Interviewer: The target is the endoribonuclease YbeY from Cyanophyceae. Which surface does the nanobody cover?

Target: MALLDLTVQMACSDRLPDLPWQDWLDRWLTDIQPQLPEDWQAPTYEACLRFVDDAEIQQLNRDYRQLDKPTDVLAFAALEDELALGFDPEEPLYLGDVIISVPTAQRQAQGHALETELVWLSAHGLLHLLGWDHPNEEQLAAMLTQQERWLQLVAVPVPPRWLDEVSQPPSSEP

Starting binder: QVQLVESGGGLVQAGGSLRLSCAASGSVSNIFSMGWYRQAPGKQRELVAAIYNKGPTIYADSVKGRFTLSRDNAKNTVYLQMNSLKPEDTAVYYCNVKLRRQYWGQGTQVTVSS

The predicted pose of the binder on its target:
């Protein structure tokens, strides 16, 4: 029984392989659910994963973060806007949207497959939907470590370069 | 509880225009996004356009330049102006409103004949 109901949107020029995004993000959410705040506990969750070209994510990055350039991933977190009073704990929670630029991911995928980069960025985006952030080196390292754990959980190998890397291009969160 | 009232669908010839309307009522504080999806027979439901409460609007590539999404915040209503319609725009169009959960309209048929 799936904990996460994921909508996957292919809005990019390049054709992507049919990867099991629903299964992978569901397993990640299942893994981390016990750590979520009580107010964020629900029997099921919903989210959107959208793959786009640079033009769309550049426009979003400009309008949302006031940065007029493409970026690799943006996360629009729905849970950060309100703690629900009167929330029905039996209803699904909407986590938000993760938007990933395929061309930017392709440029970043030096020494590994595009698909591996997309999985990495999806994990990063999901953590942001769940309230994770990286304003400092310690929090960045924690976030990258959790992403590595999640890739391993779904048997996607993490290239050694990522294990040593401390910084990435800015994401949707400051 | 949130209720969605959709209107504006129908039959139109290619090159024509339609305007869809969706009004959200009920417990509608803190809307995360409002927009439209569509589903043609035998295809998966796809995003057409959505507007986030934080300001950005996104469009499917197939509709950019032809469709315009606008919002009346006072009425919690979203409008989809569809111009230069093509037969491939034929689908059931669903209003979608996301808060801490998402809600779907019942759907309105748009049929574009050649």
């Amino acid at each position: 029984m799936a904990l996460l109901d994921l909508t996957v949107q292919m809005a990019c020029s390049d054709r992507l392989p049919d990867l099991p995004w629903q299964d992978w993000l569901d397993r990640w959410l299942t893994d981390i659910q016990p750590q979520l705040p009580e107010d964020w506990q629900a029997p099921t969750y919903e989210a959107c994963l959208r793959f786009v070209d640079d033009a769309e994510i550049q426009q979003l990055n400009r309008d949302y973060r006031q940065l007029d350039k493409p970026t690799d991933v943006l996360a629009f977190a729905a849970l950060e806007d309100e703690l629900a009073l009167g929330f029905d704990p039996e209803e699904p929670l909407y986590l938000g949207d993760v938007i990933i630029s395929v061309p930017t991911a392709q440029r970043q995928a030096q020494g590994h497959a595009l698909e591996t980069e997309l999985v990495w960025l999806s994990a990063h985006g999901l953590l942001h939907l769940l309230g994770w952030d990286h304003p400092n080196e310690e929090q960045l390292a924690a976030m990258l470590t959790q992403q590595e754990r999640w890739l391993q959980l779904v048997a996607v190998p993490v290239p050694p370069r990522w294990l040593d890397e401390v910084s990435q291009p800015p994401s949707s969160e400051p | 509880q949130v209720q969605l009232v959709e209107s504006g669908g129908g039959l139109v010839q290619a090159g024509g225009s339609l305007r869809l309307s969706c009004a959200a009522s009920g417990s509608v504080s803190n809307i995360f996004s409002m927009g439209w999806y569509r589903q043609a027979p035998g295809k998966q439901r796809e995003l057409v356009a959505a507007i986030y409460n934080k300001g950005p609007t996104i469009y499917a590539d197939s509709v950019k330049g032809r469709f315009t999404l606008s919002r009346d915040n006072a009425k919690n209503t979203v409008y989809l102006q569809m111009n230069s319609l093509k037969p491939e725009d034929t689908a059931v169009y669903y209003c979608n409103v996301k808060l801490r959960r998402q809600y779907w309209g019942q759907g309105t048929q748009v049929t574009v004949s050649s």

Designer: A patch of strands, loops and helix, where aromatic F76 and Y94 lie among acidic residues such as D81 and D97. Each chain is numbered sequentially, without antibody numbering. All structures and binding effects here are predictions, not experimental findings.

Interviewer: True or false: S33Q, in the binder's CDR1, weakens predicted binding.

Designer: False, it strengthens it. Serine has no steady contact, while the longer glutamine hydrogen-bonds to target D97, which plausibly explains the gain. Binder D61 also no longer sits near the like-charged target D53. This becomes the parent sequence, the baseline until something beats it.

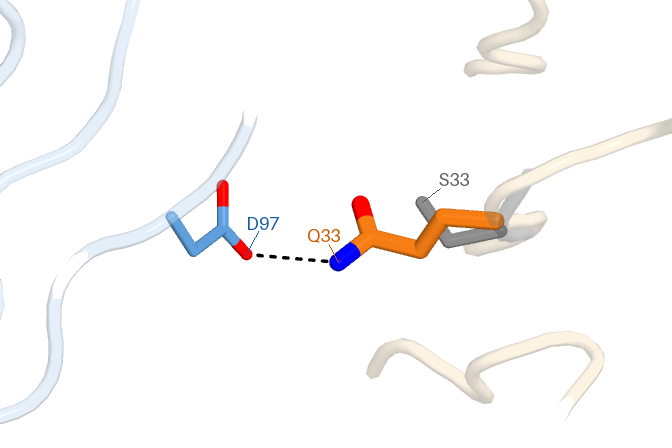
S33Q beside target D97, with the old side chain gray, the new one orange and target residues blue. Here and below, any dashes link polar atoms that lie close in one sampled model; only those that persist from model to model count as bonds in the text.

Interviewer: Summarise the consequence of K98L, in CDR3.

Designer: Greatly reduced predicted binding. Lysine lies against target Y94; with leucine, no reliable binding arrangement emerges. A branched, uncharged side chain may suit this acidic neighbourhood poorly.

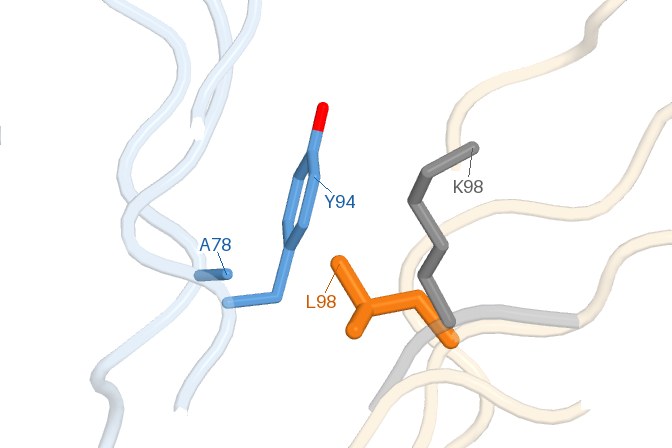
K98L overlaid on the parent's pose, with target A78 and Y94.

Interviewer: What's the verdict on R100G, also in CDR3?

Designer: Unfavorable: much weaker modelled binding. Glycine keeps the backbone hydrogen bond with target Y94 but loses arginine's contact with target L83, and may loosen the loop. New links from binder Y59 and K64 to target R50 and E56, respectively, don't compensate.

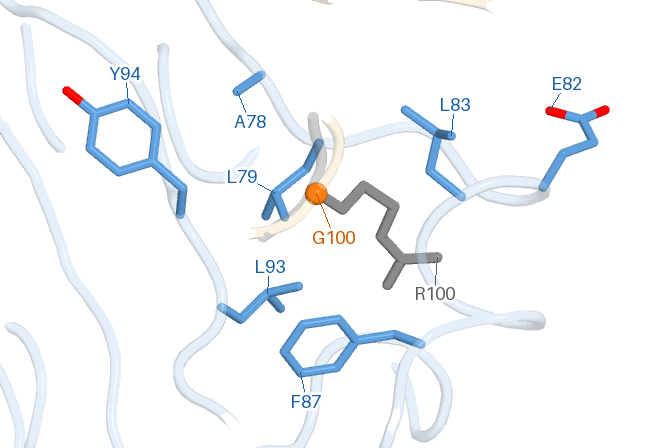
R100G with target residues including L83, F87, L93 and Y94.

Interviewer: Does Q33Y with K98L make the association less stable?

Designer: Yes, far less stable in the prediction. The residues touching target D97 and Y94 are both replaced, and the binder's placement becomes uncertain. K98L does that alone, so Q33Y can't be judged.

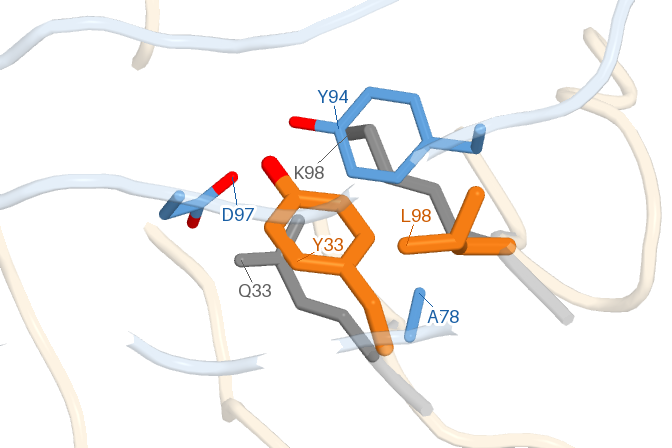
Q33Y and K98L overlaid on the parent's pose, with target A78, Y94 and D97.

Interviewer: How would you characterise the impact of S27E with K98Y?

Designer: The modelled bound state is strongly destabilised, with no dependable pose. Binder S27 in CDR1 has no steady contact to lose, so I suspect the loss of lysine against target Y94, though neither mutation is isolated.

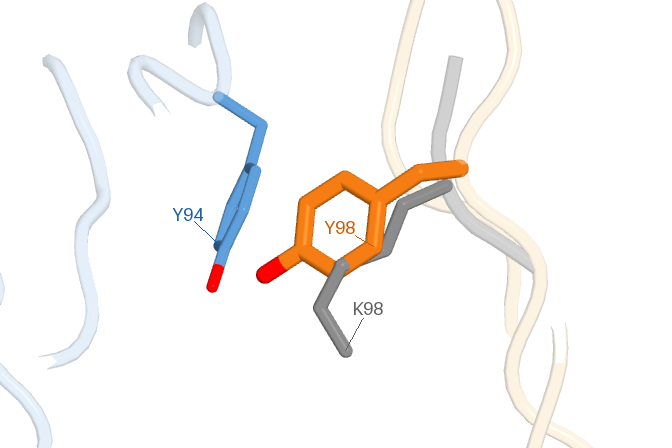
K98Y overlaid on the parent's pose, with target Y94.

Interviewer: Is Y52T, in CDR2, harmful or helpful?

Designer: Very harmful, the prediction suggests, and no clear pose remains. Tyrosine rests against target F76 and D97 and hydrogen-bonds to the latter. Threonine has a hydroxyl too, but probably lacks the reach.

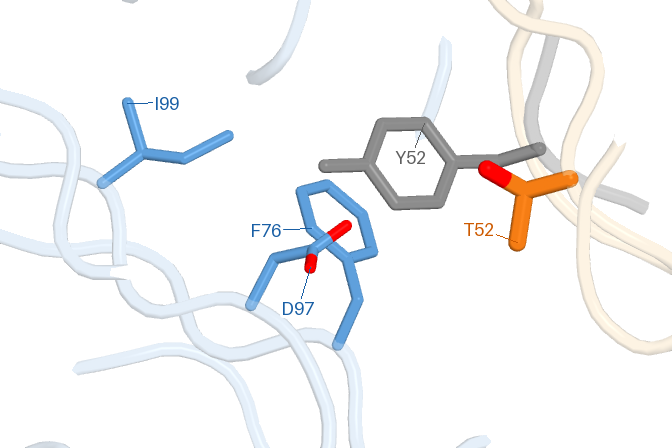
Y52T with target F76, D97 and I99.

Interviewer: True or false: F32V, in CDR1, weakens predicted binding.

Designer: True, severely. Phenylalanine nestles among target F76, A77, A78, Y94, G96 and D97. Valine is presumably too small to fill that space, and the complex can't be placed with confidence.

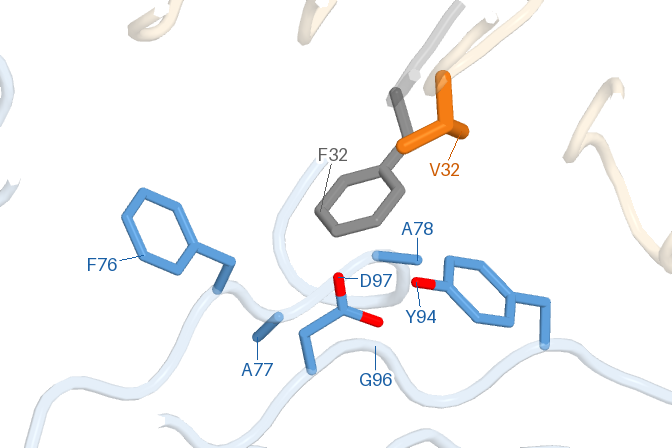
F32V with target F76, A77, A78, Y94, G96 and D97.

Interviewer: Summarise the consequence of P56E with T57K, in CDR2.

Designer: Enhanced predicted binding, so both enter the parent sequence. Glutamate keeps proline's contacts with target D63, Y64 and F76, but not L60. Where threonine only grazes target Q59, lysine hydrogen-bonds to it through the backbone. Binder K54 loses its packing against target Y64. This trial alone can't apportion credit.

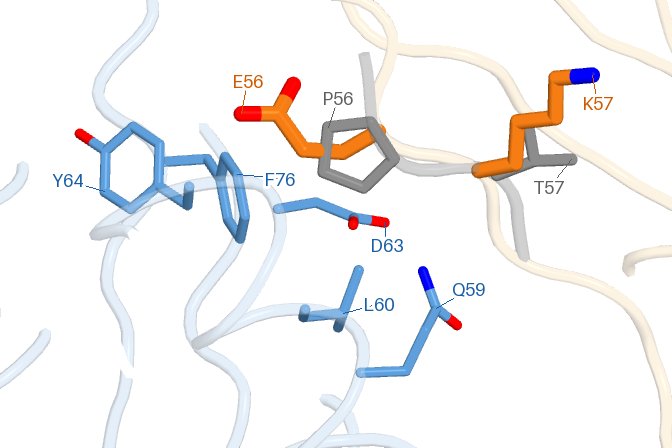
P56E and T57K with target Q59, L60, D63, Y64 and F76.

Interviewer: What's the verdict on E56Y with R101I, in the binder's CDR2 and CDR3?

Designer: Unfavorable: far weaker computed binding, without a trustworthy pose. Tyrosine could crowd glutamate's site against target D63, Y64 and F76, while isoleucine removes a positive charge beside target E91 and P92. Either could be responsible.

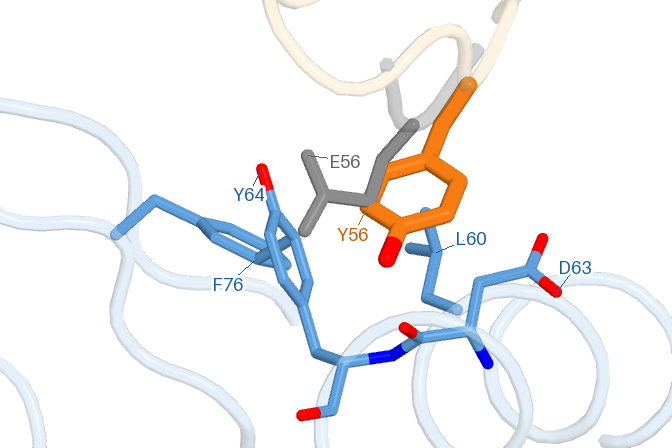
Binder E56Y with target L60, D63, Y64 and F76.

Interviewer: Does R101Y with Q102F, in CDR3, make the association less stable?

Designer: Yes, much less stable as modelled, and the pose is unresolved. Arginine lies along target E91 and P92; glutamine touches target Y94 and hydrogen-bonds to target E46. Aromatic rings may be poor partners for those carboxylates, but the mutations aren't separated.

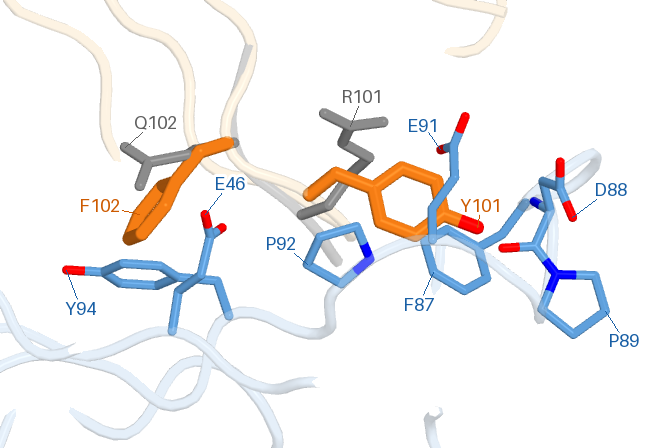
R101Y and Q102F overlaid on the parent's pose, with target residues including E46, E91, P92 and Y94.

Interviewer: How would you characterise the impact of binder F32M with E56M?

Designer: The predicted bound state is greatly destabilised. M32 keeps target F76, A78 and Y94 but loses G96. M56 trades target Y64 and F76 for L60, retaining D63. Hydrogen bonds from binder N53 to target D81 and binder K57 to target Q59 vanish, despite some new packing elsewhere. Flexible methionines may fit less snugly, though neither can be singled out.

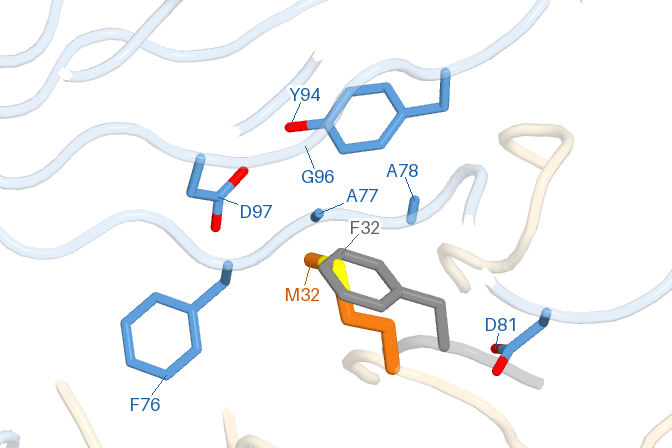
F32M with target residues including F76, A78, Y94 and G96.

Interviewer: Is binder E56P harmful or helpful?

Designer: Helpful, by the prediction, and it joins the parent sequence. The restored proline touches the same target residues, D63, Y64 and F76, and binder K54 regains its packing on target Y64. Proline may brace the loop and remove repulsion from target D63. Only T57K now separates this design from the S33Q variant, so lysine appears to deserve the earlier credit.

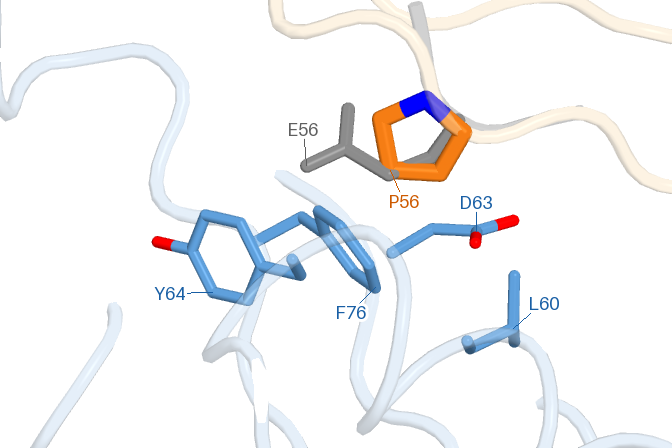
Binder E56P with target L60, D63, Y64 and F76.

Interviewer: True or false: Y52L weakens predicted binding.

Designer: True, by a wide margin, leaving no convincing pose. Leucine offers neither a ring for target F76 nor a hydroxyl for target D97. Together with the threonine result, this suggests that neither a greasy side chain nor a short polar one suffices.

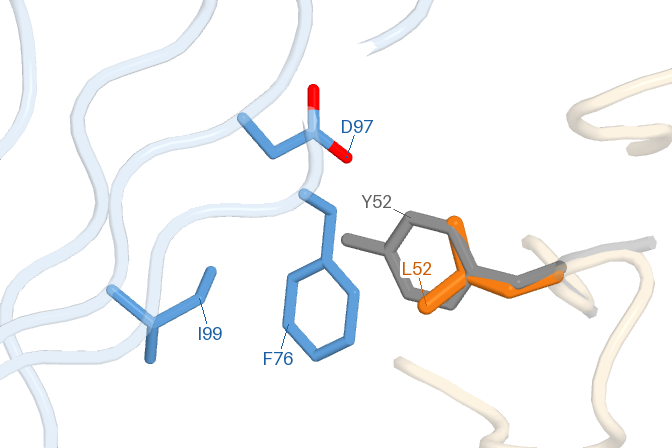
Y52L with target F76, D97 and I99.

Interviewer: Summarise the consequence of K54P, in CDR2.

Designer: Sharply reduced modelled binding. Lysine lies against target Y64 and forms a salt bridge with target D81; proline makes no lasting contact and may distort the loop. Binder P56 also shifts from target Y64 to L60, and framework Y37 loses its hydrogen bond to target Q9.

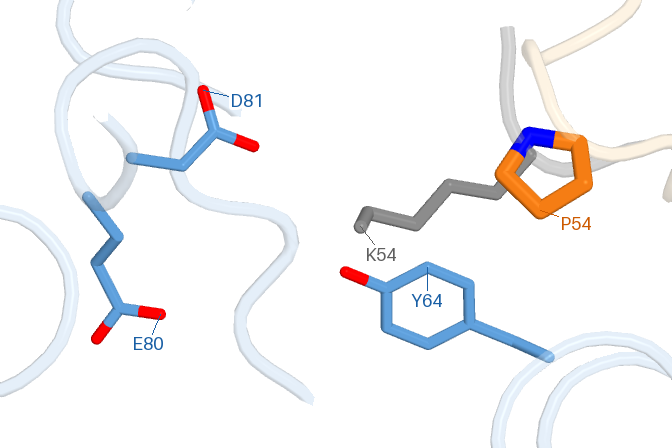
K54P with target Y64, E80 and D81.

Interviewer: What's the verdict on F32I with R100V?

Designer: Unfavorable: much weaker predicted binding, in a shifted pose. Isoleucine only brushes target F76, A78 and Y94, where phenylalanine sat snugly. Valine keeps the backbone bond with target Y94 but loses arginine's hydrogen bond to the target D39 backbone, and touches target E80 and L83 instead of F87 and L93. Binder Y52 also releases target D97. Both mutations may contribute.

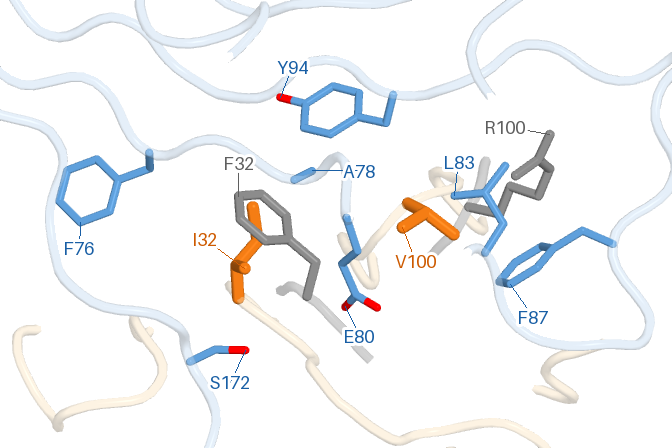
F32I and R100V with target residues including F76, A78, E80, L83, F87 and Y94.

Interviewer: Does Y52L with K98R make the association less stable?

Designer: Yes, the computed association is far less stable, with no settled pose. Arginine preserves lysine's charge near target Y94, but tyrosine's grip on target F76 and D97 is gone. Y52L alone is similarly damaging, so K98R remains an open question.

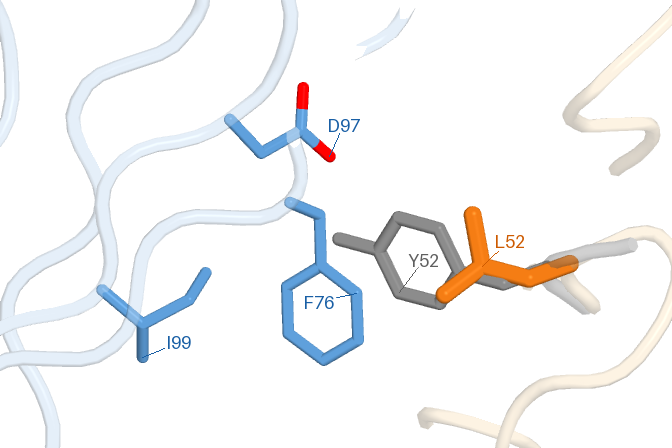
Y52L overlaid on the parent's pose, with target F76, D97 and I99.

Interviewer: How would you characterise the impact of F32Y?

Designer: The modelled bound state is destabilised, though less than with valine there. Tyrosine keeps the ring's packing and adds hydrogen bonds to target D97 and the target F76 backbone. But binder Q33 loses its bond to D97, and binder Y37 its bond to target Q9. Despite other new polar contacts, the hydroxyl may cost more to bury than it repays.

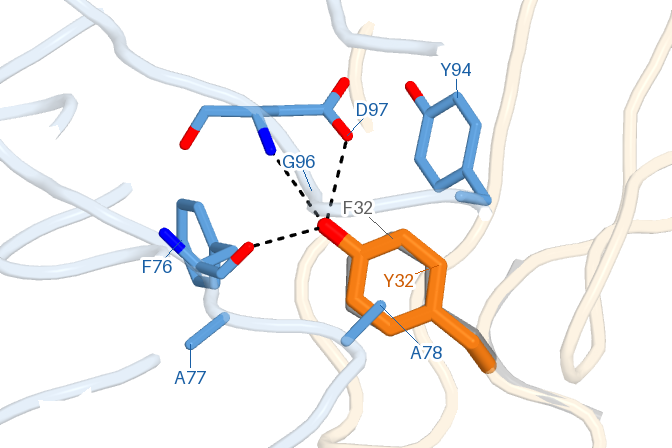
F32Y with target F76, A77, A78, Y94, G96 and D97.

Interviewer: Which design comes out best overall?

Designer: The one carrying S33Q and T57K, with proline back at 56. It is predicted to bind far better than the start, with a confidently modelled interface.

Final binder: QVQLVESGGGLVQAGGSLRLSCAASGSVSNIFQMGWYRQAPGKQRELVAAIYNKGPKIYADSVKGRFTLSRDNAKNTVYLQMNSLKPEDTAVYYCNVKLRRQYWGQGTQVTVSS

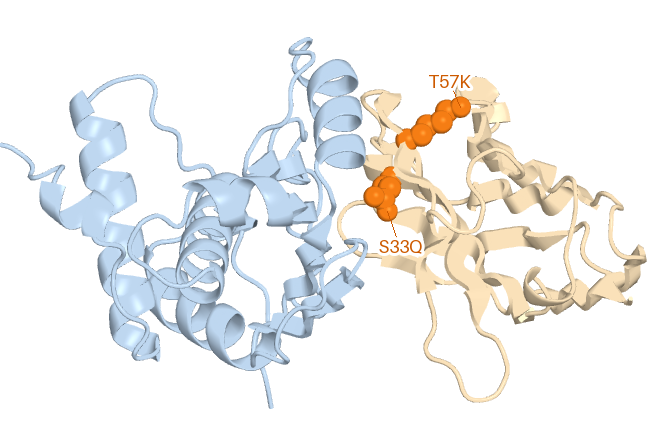
The final complex, with the target pale blue, the binder pale orange and side chains that differ from the start as orange spheres.

Interviewer: So what does this target want from a binder?

Designer: The predictions favor an aromatic core with polar support: binder F32 among target F76, A78, Y94 and G96, and binder Y52 and Q33 hydrogen-bonding to target D97. In CDR2, they favor K54 pairing with target D81, a rigid P56 against the target's helix, and lysine at 57, whose backbone contact doesn't itself explain the preference. In CDR3, they favor long, positive side chains, K98 against target Y94 and R100 reaching target D39, F87 and L93. Keeping binder R101 and Q102 looks prudent, though they change only in paired mutations.

They argue against shrinking either core aromatic, adding a hydroxyl to F32, or stripping the positive side chains at binder positions 54, 98 and 100.